Substitutions in an antibody Fv modelled against a SWIM-type domain

A methionine on one strand of the target, a SWIM-type domain-containing protein from Anaerolineaceae, offered a long, flexible, nonpolar side chain to the binder. Around it lay a surface formed mostly by strands, mixing hydrophobic and charged residues. Every structure and every effect on binding described here was computed by a predictive model, and none was measured.

The target sequence was: MLQEATLKRLEKGLLGAANGLIKIVSRMTAKAPDGNTAILWEIFSRQSNPQGTTYFVGYKPATGEWRCTCPDFQKRGHKTPCKHILLAQVEHQQRVEEAQHG

The starting design, an antibody Fv, was: VH: EVQLVESGGGLVQPGGSLRLSCAASGFSVSNERMHWVRQAPGKGLEWVASIVVKLWIISYADSVKGRFTISADTSKNTAYLQMNSLRAEDTAVYYCARLGPSDGGYWGQGTLVTVSS VL: DIQMTQSPSSLSASVGDRVTITCRASQSIGKNLAWYQQKPGKAPKLLIYSDSSRSSGVPSRFSGSRSGTDFTLTISSLQPEDFATYYCQQYYDSPPTFGQGTKVEIK

Co-folded model of the target and the binder:
């Protein structure tokens, strides 16, 4: 069962994407400091700033770790994922499912 | 105002090393993805490396993997490119840049690296 | 890698002309395309991002558009200061890649 805060963040991320206010603008294979493969998403959001703000989400498949540069994650992300991480997780799952069909 | 100033370029023999610096002002390098992009004389632009300091995530072009190392020092608000095992084809002007989808596409003026015997 | 094929490689035009430059992506990249202007001896300058959004301070004579994987930069009335080389760049996936450039010469 997801916590109420996580469900609200997921709802915000999905609504923002549907309205064009938040979107993944790039995805890139990268390397974490420990040498493991990381995946980096660049996310552009106008949800709180009409000029837009860029955030980055990092994922290490080998450890399962997700991180984000946004203020919400920097303050509370070790306890609950931010909306940017949740959006990246959805995109990642879609890519995994597409690769399984091919 | 946003400013990026590269330094550390010069003439080096093949197999040599150089360290480039990119001093940033008007923003914190820790909040951005910093890039190095190079341009060989008379040629187009080629992405080299990037770092997201706050996430400690680094990526490299295949042509430089294992030879180049990107890093940053947040206390100096500076990004670096350590270039080892330099080859003639690494000869280029090296730019540091912010390459974002927002109105933050800023570039330094570049520093020339010449790899020649 | 996503290849960006830019055309023409060069063109000559008169002040006041409408100029178009085309960039084709080798796969779908959505709107994840930027246009840069580079003058001789200078760093590139961002003109357009998200296929059609002008960067701050860029004159309104510069516009971008997309049809599928084909992207167009248009200069509606060429000015003498527009002499430069123009590059497209995709930022959809790794590695970021650039078109080979279009040199615009005035007359």
């Amino acid at each position: 069962m997801l916590q109420e805060a996580t469900l609200k963040r997921l709802e915000k991320g999905l609504l923002g994407a549907a309205n064009g206010l938040i979107k993944i603008v790039s995805r890139m294979t990268a390397k974490a400091p420990d040498g493991n493969t990381a995946i980096l998403w660049e996310i552009f959001s106008r949800q709180s700033n009409p000029q837009g703000t860029t955030y980055f989400v990092g994922y290490k498949p080998a450890t399962g770790e997700w991180r984000c540069t946004c203020p919400d994650f920097q303050k509370r992300g070790h306890k609950t994922p931010c909306k940017h991480i949740l959006l990246a997780q959805v995109e990642h799952q879609q890519r995994v499912e597409e690769a399984q069909h091919g | 105002e946003v400013q990026l100033v590269e330094s550390g370029g010069g003439l080096v023999q093949p197999g040599g090393s150089l360290r480039l610096s990119c001093a940033a002002s008007g923003f914190s390098v820790s909040n951005e993805r910093m890039h190095w992009v190079r341009q060989a004389p008379g040629k187009g632009l080629e992405w080299v490396a990037s770092i997201v300091v706050k996430l400690w995530i680094i990526s490299y072009a295949d042509s430089v993997k294992g030879r180049f190392t990107i890093s940053a020092d947040t206390s100096k608000n500076t990004a670096y490119l350590q270039m080892n095992s330099l080859r003639a084809e690494d000869t280029a002007v090296y730019y540091c840049a912010r390459l974002g989808p927002s109105d933050g596409g800023y570039w330094g003026q570049g520093t020339l690296v010449t790899v020649s015997s | 890698d996503i290849q960006m094929t830019q055309s023409p490689s060069s063109l000559s035009a008169s002040v006041g002309d409408r100029v178009t430059i085309t960039c084709r992506a080798s796969q779908s990249i959505g709107k994840n395309l930027a246009w840069y202007q580079q003058k001789p001896g200078k760093a590139p300058k961002l003109l357009i991002y998200s296929d059609s959004s002008r960067s701050s301070g860029v004159p309104s004579r510069f516009s971008g558009s997309r049809s599928g994987t084909d992207f167009t930069l248009t200069i509606s009335s060429l000015q003498p200061e527009d002499f430069a080389t123009y590059y497209c760049q995709q930022y959809y996936d790794s590695p970021p890649t650039f078109g080979q450039g279009t040199k615009v010469e005035i007359k």

Binder residues carry the prefix H: or L: for the heavy or light chain, and target residues carry none. Numbering is sequential along each chain and follows no antibody scheme. Each candidate was made from the best design so far, initially the starting design, and compared with it.

The first candidate, H:V52Y in CDR-H2, was a large loss for predicted binding. The valine had rested against L40 and F56, two hydrophobic strand residues. With tyrosine, the model could not place the binder reliably. The ring may have been too bulky for this spot with its neighbours unchanged, and the substitution was not kept.

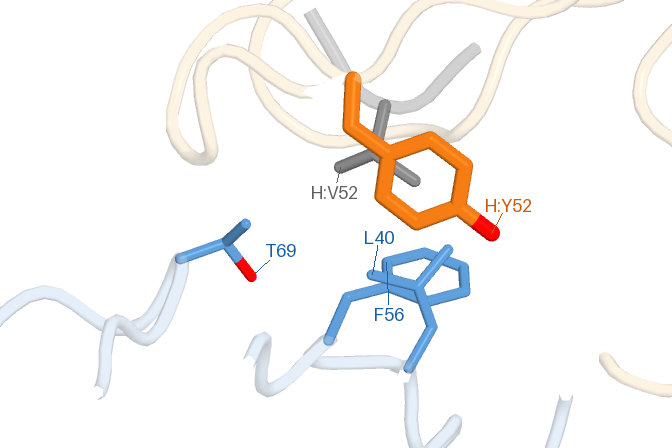
Position of H:V52Y near target L40, F56 and T69, with the old side chain in gray, the new one in orange and target residues in blue. Here and below, any dashes link polar atoms that lie close in one sampled model; the text follows the consensus of the predictions, so the two can differ.

According to the model, H:I57S with H:I58L, both in CDR-H2, likely diminished binding greatly. H:I57 had lain against A38 and L40, while H:I58 made a main-chain hydrogen bond with K31. No dependable complex emerged. Replacing a nonpolar contact with a small hydroxyl group was a plausible cause, but the two effects could not be separated, and both substitutions were dropped.

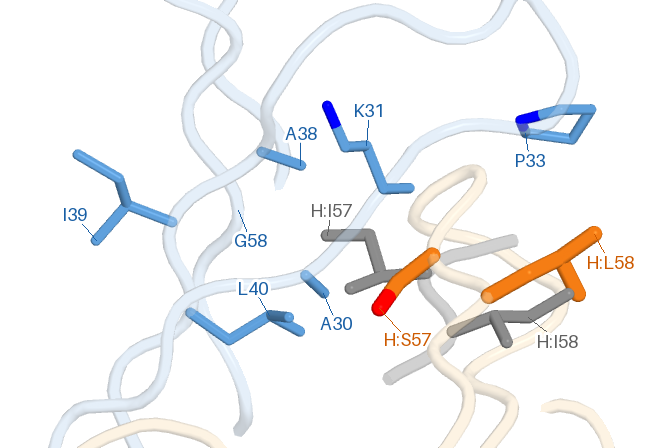
H:I57S and H:I58L near target A30, K31, A38 and L40.

With H:S102N in CDR-H3, the binder appeared in the model to bind about as tightly as before. Asparagine touched F44 just as serine had, suggesting that either small polar residue could sit beside this ring. Serine was retained.

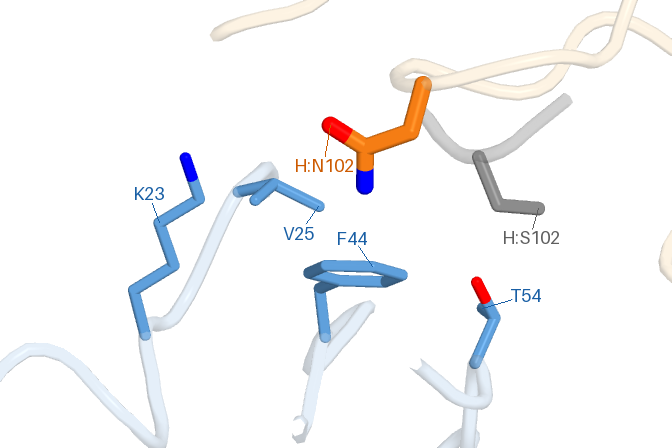
H:S102N with target K23, V25, F44 and T54.

For the variant combining H:R33P in CDR-H1 with H:I57L, the predicted interaction suffered. The arginine had formed a salt bridge with E42 and lain across L40 and F56, beside the H:I57 contact with A38 and L40. The new arrangement was too uncertain to interpret. Proline offers neither arginine's reach nor its charge, and leucine branches differently from isoleucine, so either could have been responsible. Neither was kept.

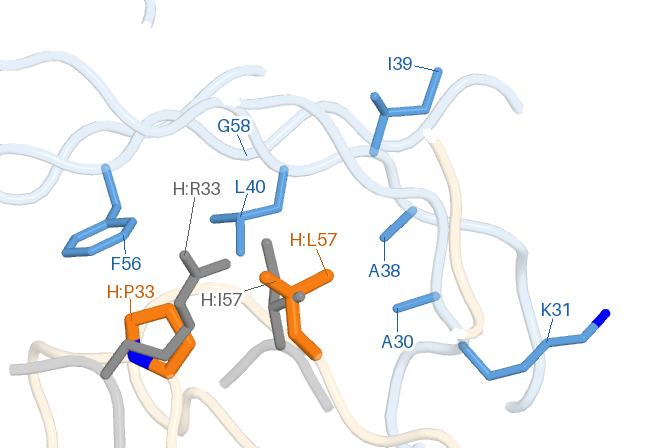
H:R33P and H:I57L near target A38, L40 and F56.

Together, H:L55I in CDR-H2, H:P101E in CDR-H3 and L:Y92F in CDR-L3 pushed predicted binding sharply downward. H:L55 had nestled among F56, V57, R67, C68 and T69, H:P101 had touched V25 and E42, and L:Y92 had only grazed R27 and R95. The model found no convincing placement. A glutamate beside E42 might have been repelled, although it was not tested alone. The candidate was discarded.

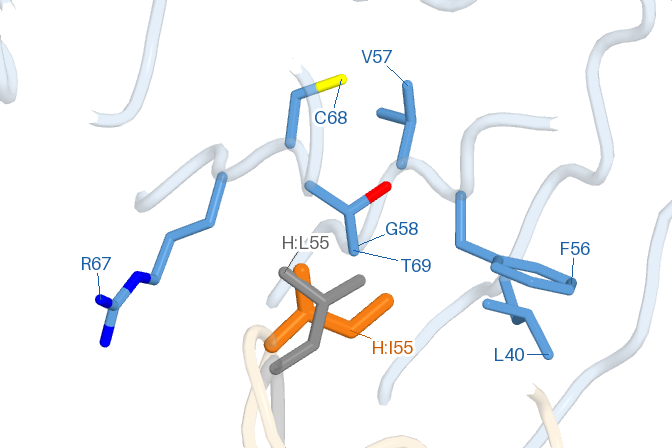
H:L55I near target F56, V57, R67, C68 and T69.

The pairing of H:S102R with L:P96D in CDR-L3 left predicted binding essentially unchanged. The new arginine left F44 to form a salt bridge with E42 and lie against T54, while the aspartate kept little of the proline's contact with M28. H:R33 lost E42 and L40 but reached M28, H:W56 gained G58 and Y59, and H:S59 left A30. One arginine had apparently just replaced another at E42, and the pair was not adopted.

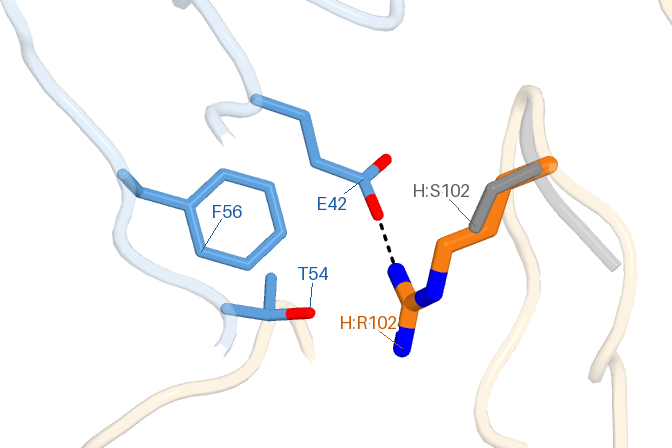
H:S102R with target E42, T54 and F56, the old binder superimposed on the new pose.

The model indicated that H:K54P in CDR-H2 likely weakened binding. The lysine had extended along T69 and Q74, and the proline variant gave no trustworthy complex. Proline both shortens the side chain and restricts the backbone, either of which could have disturbed this loop. Lysine stayed.

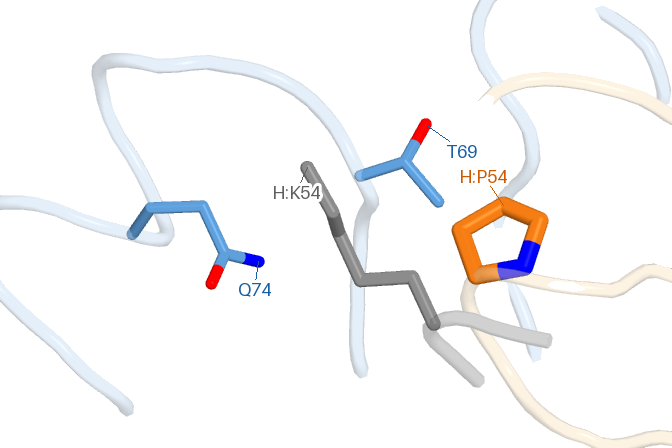
H:K54P near target T69 and Q74.

With H:R33Y, the modelled binder seemed to hold the target just as tightly. Tyrosine gave up the salt bridge with E42, kept L40 and F56, and added M28. Elsewhere H:I58 gained P33, while H:V52 lost F56, H:S59 lost A30 and H:S102 lost F44. The salt bridge thus seemed replaceable by nonpolar contact, though without net benefit, and arginine remained.

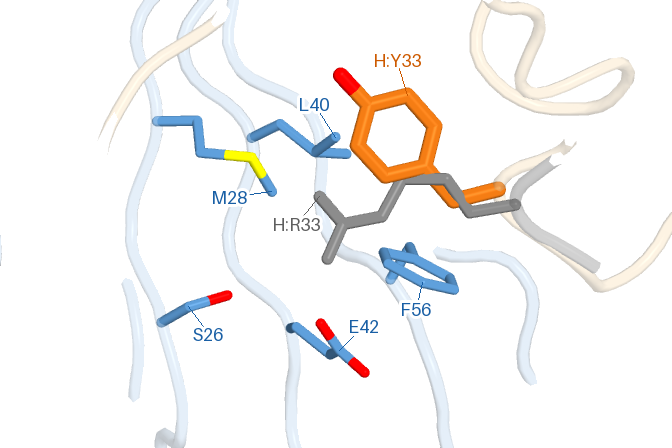
H:R33Y with target S26, M28, L40, E42 and F56.

In the variant carrying H:V52Y, H:L55D and H:S59V, all in CDR-H2, the computed interaction was largely unaffected. Tyrosine now lay against M28 and L40. The aspartate abandoned the leucine's cluster of contacts and merely brushed P33, and the valine only skimmed A30 and K31. The hydrogen bond from H:I58 to K31 disappeared, as did the contacts of H:R33 with L40 and H:K54 with T69. A shifted loop may have made room for the tyrosine that had fared so poorly alone. The set was not carried forward.

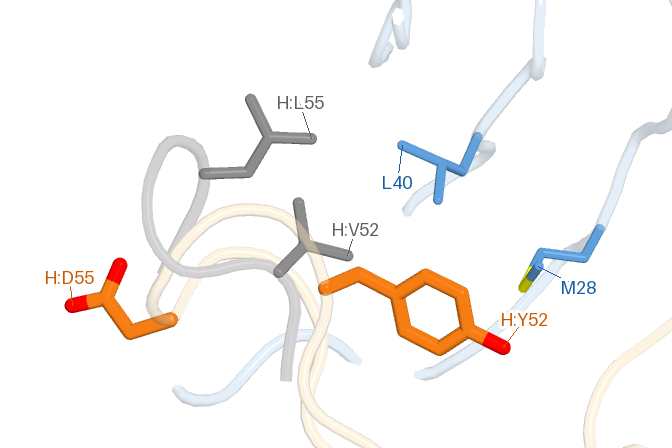
H:V52Y and H:L55D with target M28 and L40, the old binder superimposed on the new pose.

On its own, H:I58V pushed predicted binding upward. Valine made the same main-chain hydrogen bond with K31, so the contacts at this position did not explain the gain. Both residues are β-branched and suit an extended backbone, and the smaller may simply have fitted more easily. This candidate became the best design so far.

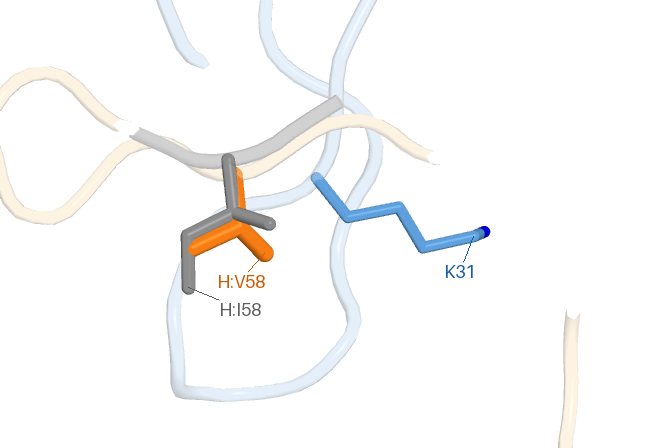
H:I58V with target K31.

The combination of L:D93Y and L:P96F in CDR-L3 was a large loss for computed binding. The aspartate had formed salt bridges with R27 and R95 and a main-chain hydrogen bond with R27, and the proline had rested on M28. The binder's position could no longer be resolved with confidence. Two aromatic rings may have crowded the loop against the target, and both were rejected.

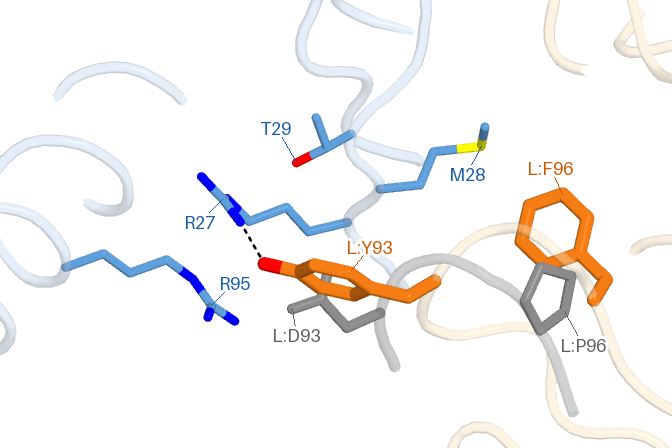
L:D93Y and L:P96F near target R27, M28, T29 and R95.

By the model's account, H:L55I and H:I57L with H:G100F in CDR-H3 likely reduced binding severely. The first two altered nonpolar contacts around F56 and L40, and the third put a ring where glycine had just reached E42. No reliable complex was obtained. Both CDR-H2 substitutions had appeared in earlier losses, but never alone, so the cause remained open. None was retained.

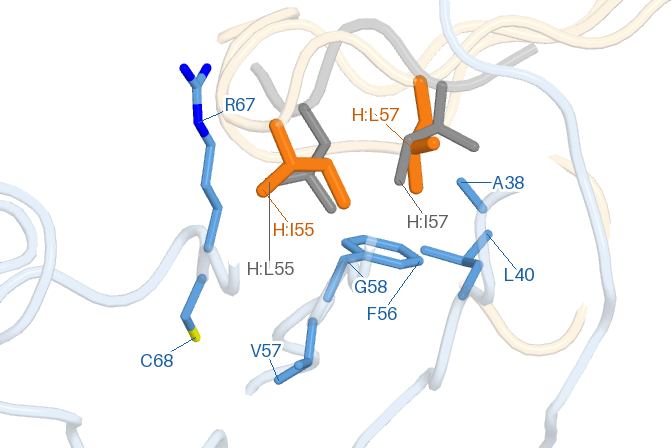
H:L55I and H:I57L near target A38, L40, F56 and R67.

With L:Y91D and L:Y92D in CDR-L3, the binder was predicted to bind less tightly. L:Y91 had covered V25 and S26, whereas its replacement touched M28 and brought a negative charge close to E42. L:D92 traded the tyrosine's hydrogen bond and packing with R95 for a salt bridge, and added backbone hydrogen bonding with R27. H:S102 lost a hydrogen bond to E42, while H:D103 moved away from that like charge. The uncovered V25 and the new repulsion probably outweighed the gains, and the pair was set aside.

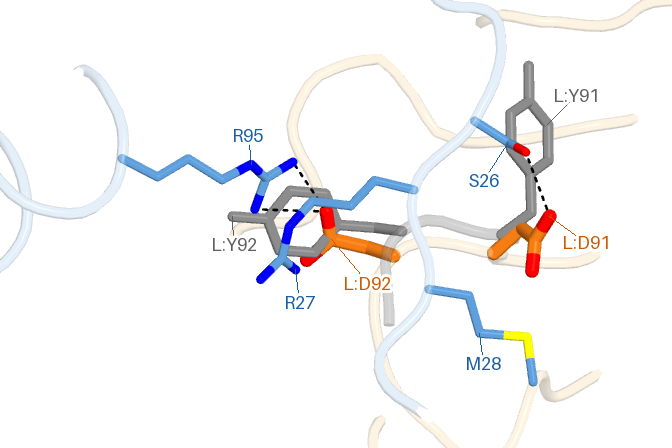
L:Y91D and L:Y92D with target S26, R27, M28 and R95, the old binder superimposed on the new pose.

In the variant with H:W56G in CDR-H2, H:G100S and L:Y92A, the predicted interaction benefited. The tryptophan had leaned on P33, whereas glycine only grazed K31, A32 and P33. H:S100 lightly touched T54 in place of E42, and L:A92 gave up R95 for faint contact with S26 and R27. H:S102 lost hydrogen bonds to E42 and T54, and H:D103 was no longer near E42. These mostly lost contacts did little to explain the gain, although shedding two large rings or easing charge repulsion may have helped. All three substitutions entered the best design so far.

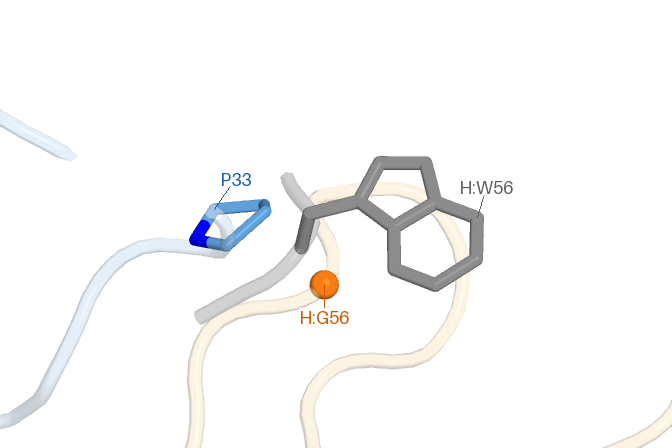
H:W56G with target P33.

Jointly, H:L99I in CDR-H3 and L:S94A in CDR-L3 moved predicted binding upward. The leucine had made no consistent contact, and isoleucine only brushed E42. Alanine lay against T29, where serine had met M28. Further away, H:P101 gained F44, the framework residue L:Y49 reached V25, and L:S53 in CDR-L2 formed a hydrogen bond with K23. A small repositioning seemed to have engaged more of the light chain, though neither substitution could be credited alone. Both were carried forward.

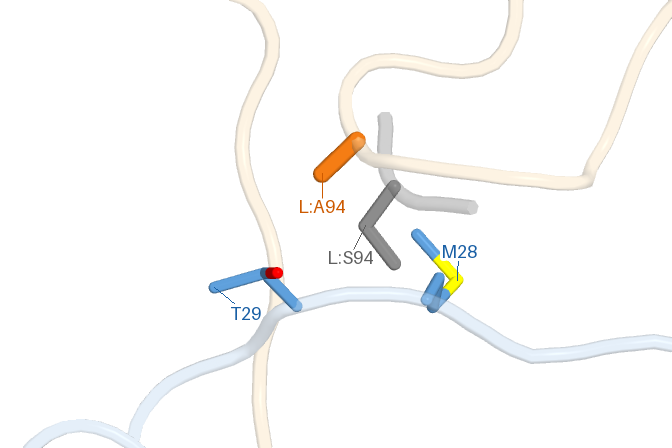
L:S94A with target M28 and T29, the old binder superimposed on the new pose.

The pair L:D93S and L:P96L made no real difference to predicted binding. Serine exchanged the salt bridge with R27 for a hydrogen bond to T29, and leucine kept the M28 contact. H:R33 gained L40 and H:L55 gained V57 and C68, but H:V52 lost F56, and the backbone hydrogen bonds from H:L55 to R67 and H:V58 to K31 disappeared. Gains and losses apparently balanced, and the pair was not adopted.

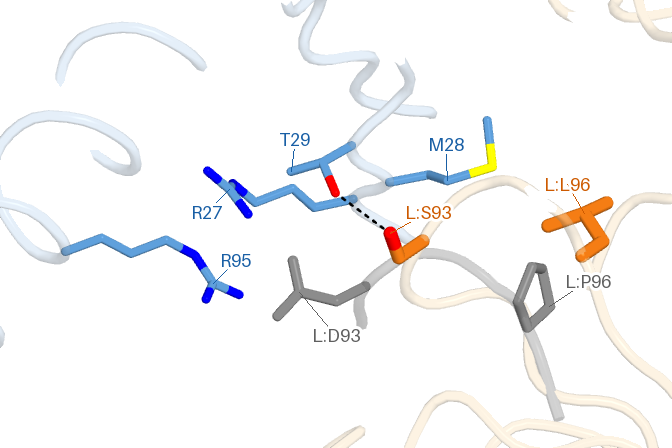
L:D93S and L:P96L with target R27, M28, T29 and R95.

The best design overall therefore carried H:W56G, H:I58V, H:L99I, H:G100S, L:Y92A and L:S94A. Its predicted binding was far better than that of the starting design, although the modelled interface was only moderately confident.

Its sequence was: VH: EVQLVESGGGLVQPGGSLRLSCAASGFSVSNERMHWVRQAPGKGLEWVASIVVKLGIVSYADSVKGRFTISADTSKNTAYLQMNSLRAEDTAVYYCARISPSDGGYWGQGTLVTVSS VL: DIQMTQSPSSLSASVGDRVTITCRASQSIGKNLAWYQQKPGKAPKLLIYSDSSRSSGVPSRFSGSRSGTDFTLTISSLQPEDFATYYCQQYADAPPTFGQGTKVEIK

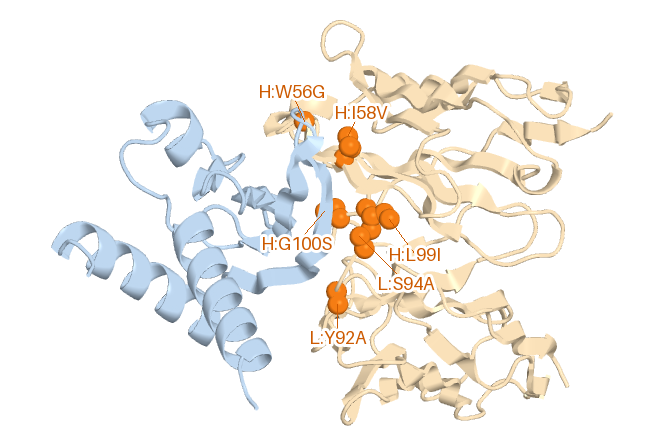
The final complex, with the target in pale blue, the binder in pale orange and side chains that differ from the start as orange spheres.

Taken together, the predictions favored nonpolar cover of the target's strands. H:V52 and H:I57 lay over L40, F56 and A38, the framework residue H:W47 and L:P96 met M28, and H:P101, L:Y49 and L:Y91 gathered around V25. H:K54 and H:L55 extended the interface to T69, although the leucine was dispensable in one rearranged complex. Polar anchors came from H:R33 at E42, L:D93 at R27, L:S53 at K23 and the backbone of H:V58 at K31, but either salt bridge could be exchanged for other contacts without evident cost.

The predictions also favored small residues at H:56, L:92 and L:94, as parts of combined changes, and valine over isoleucine at H:58. They argued against proline at H:54 and against tyrosine at H:52 in an otherwise unchanged loop. Less certainly, because these changes were never isolated, they argued against replacing H:I57, placing acidic residues near E42, and adding aromatic bulk at H:100, L:93 or L:96.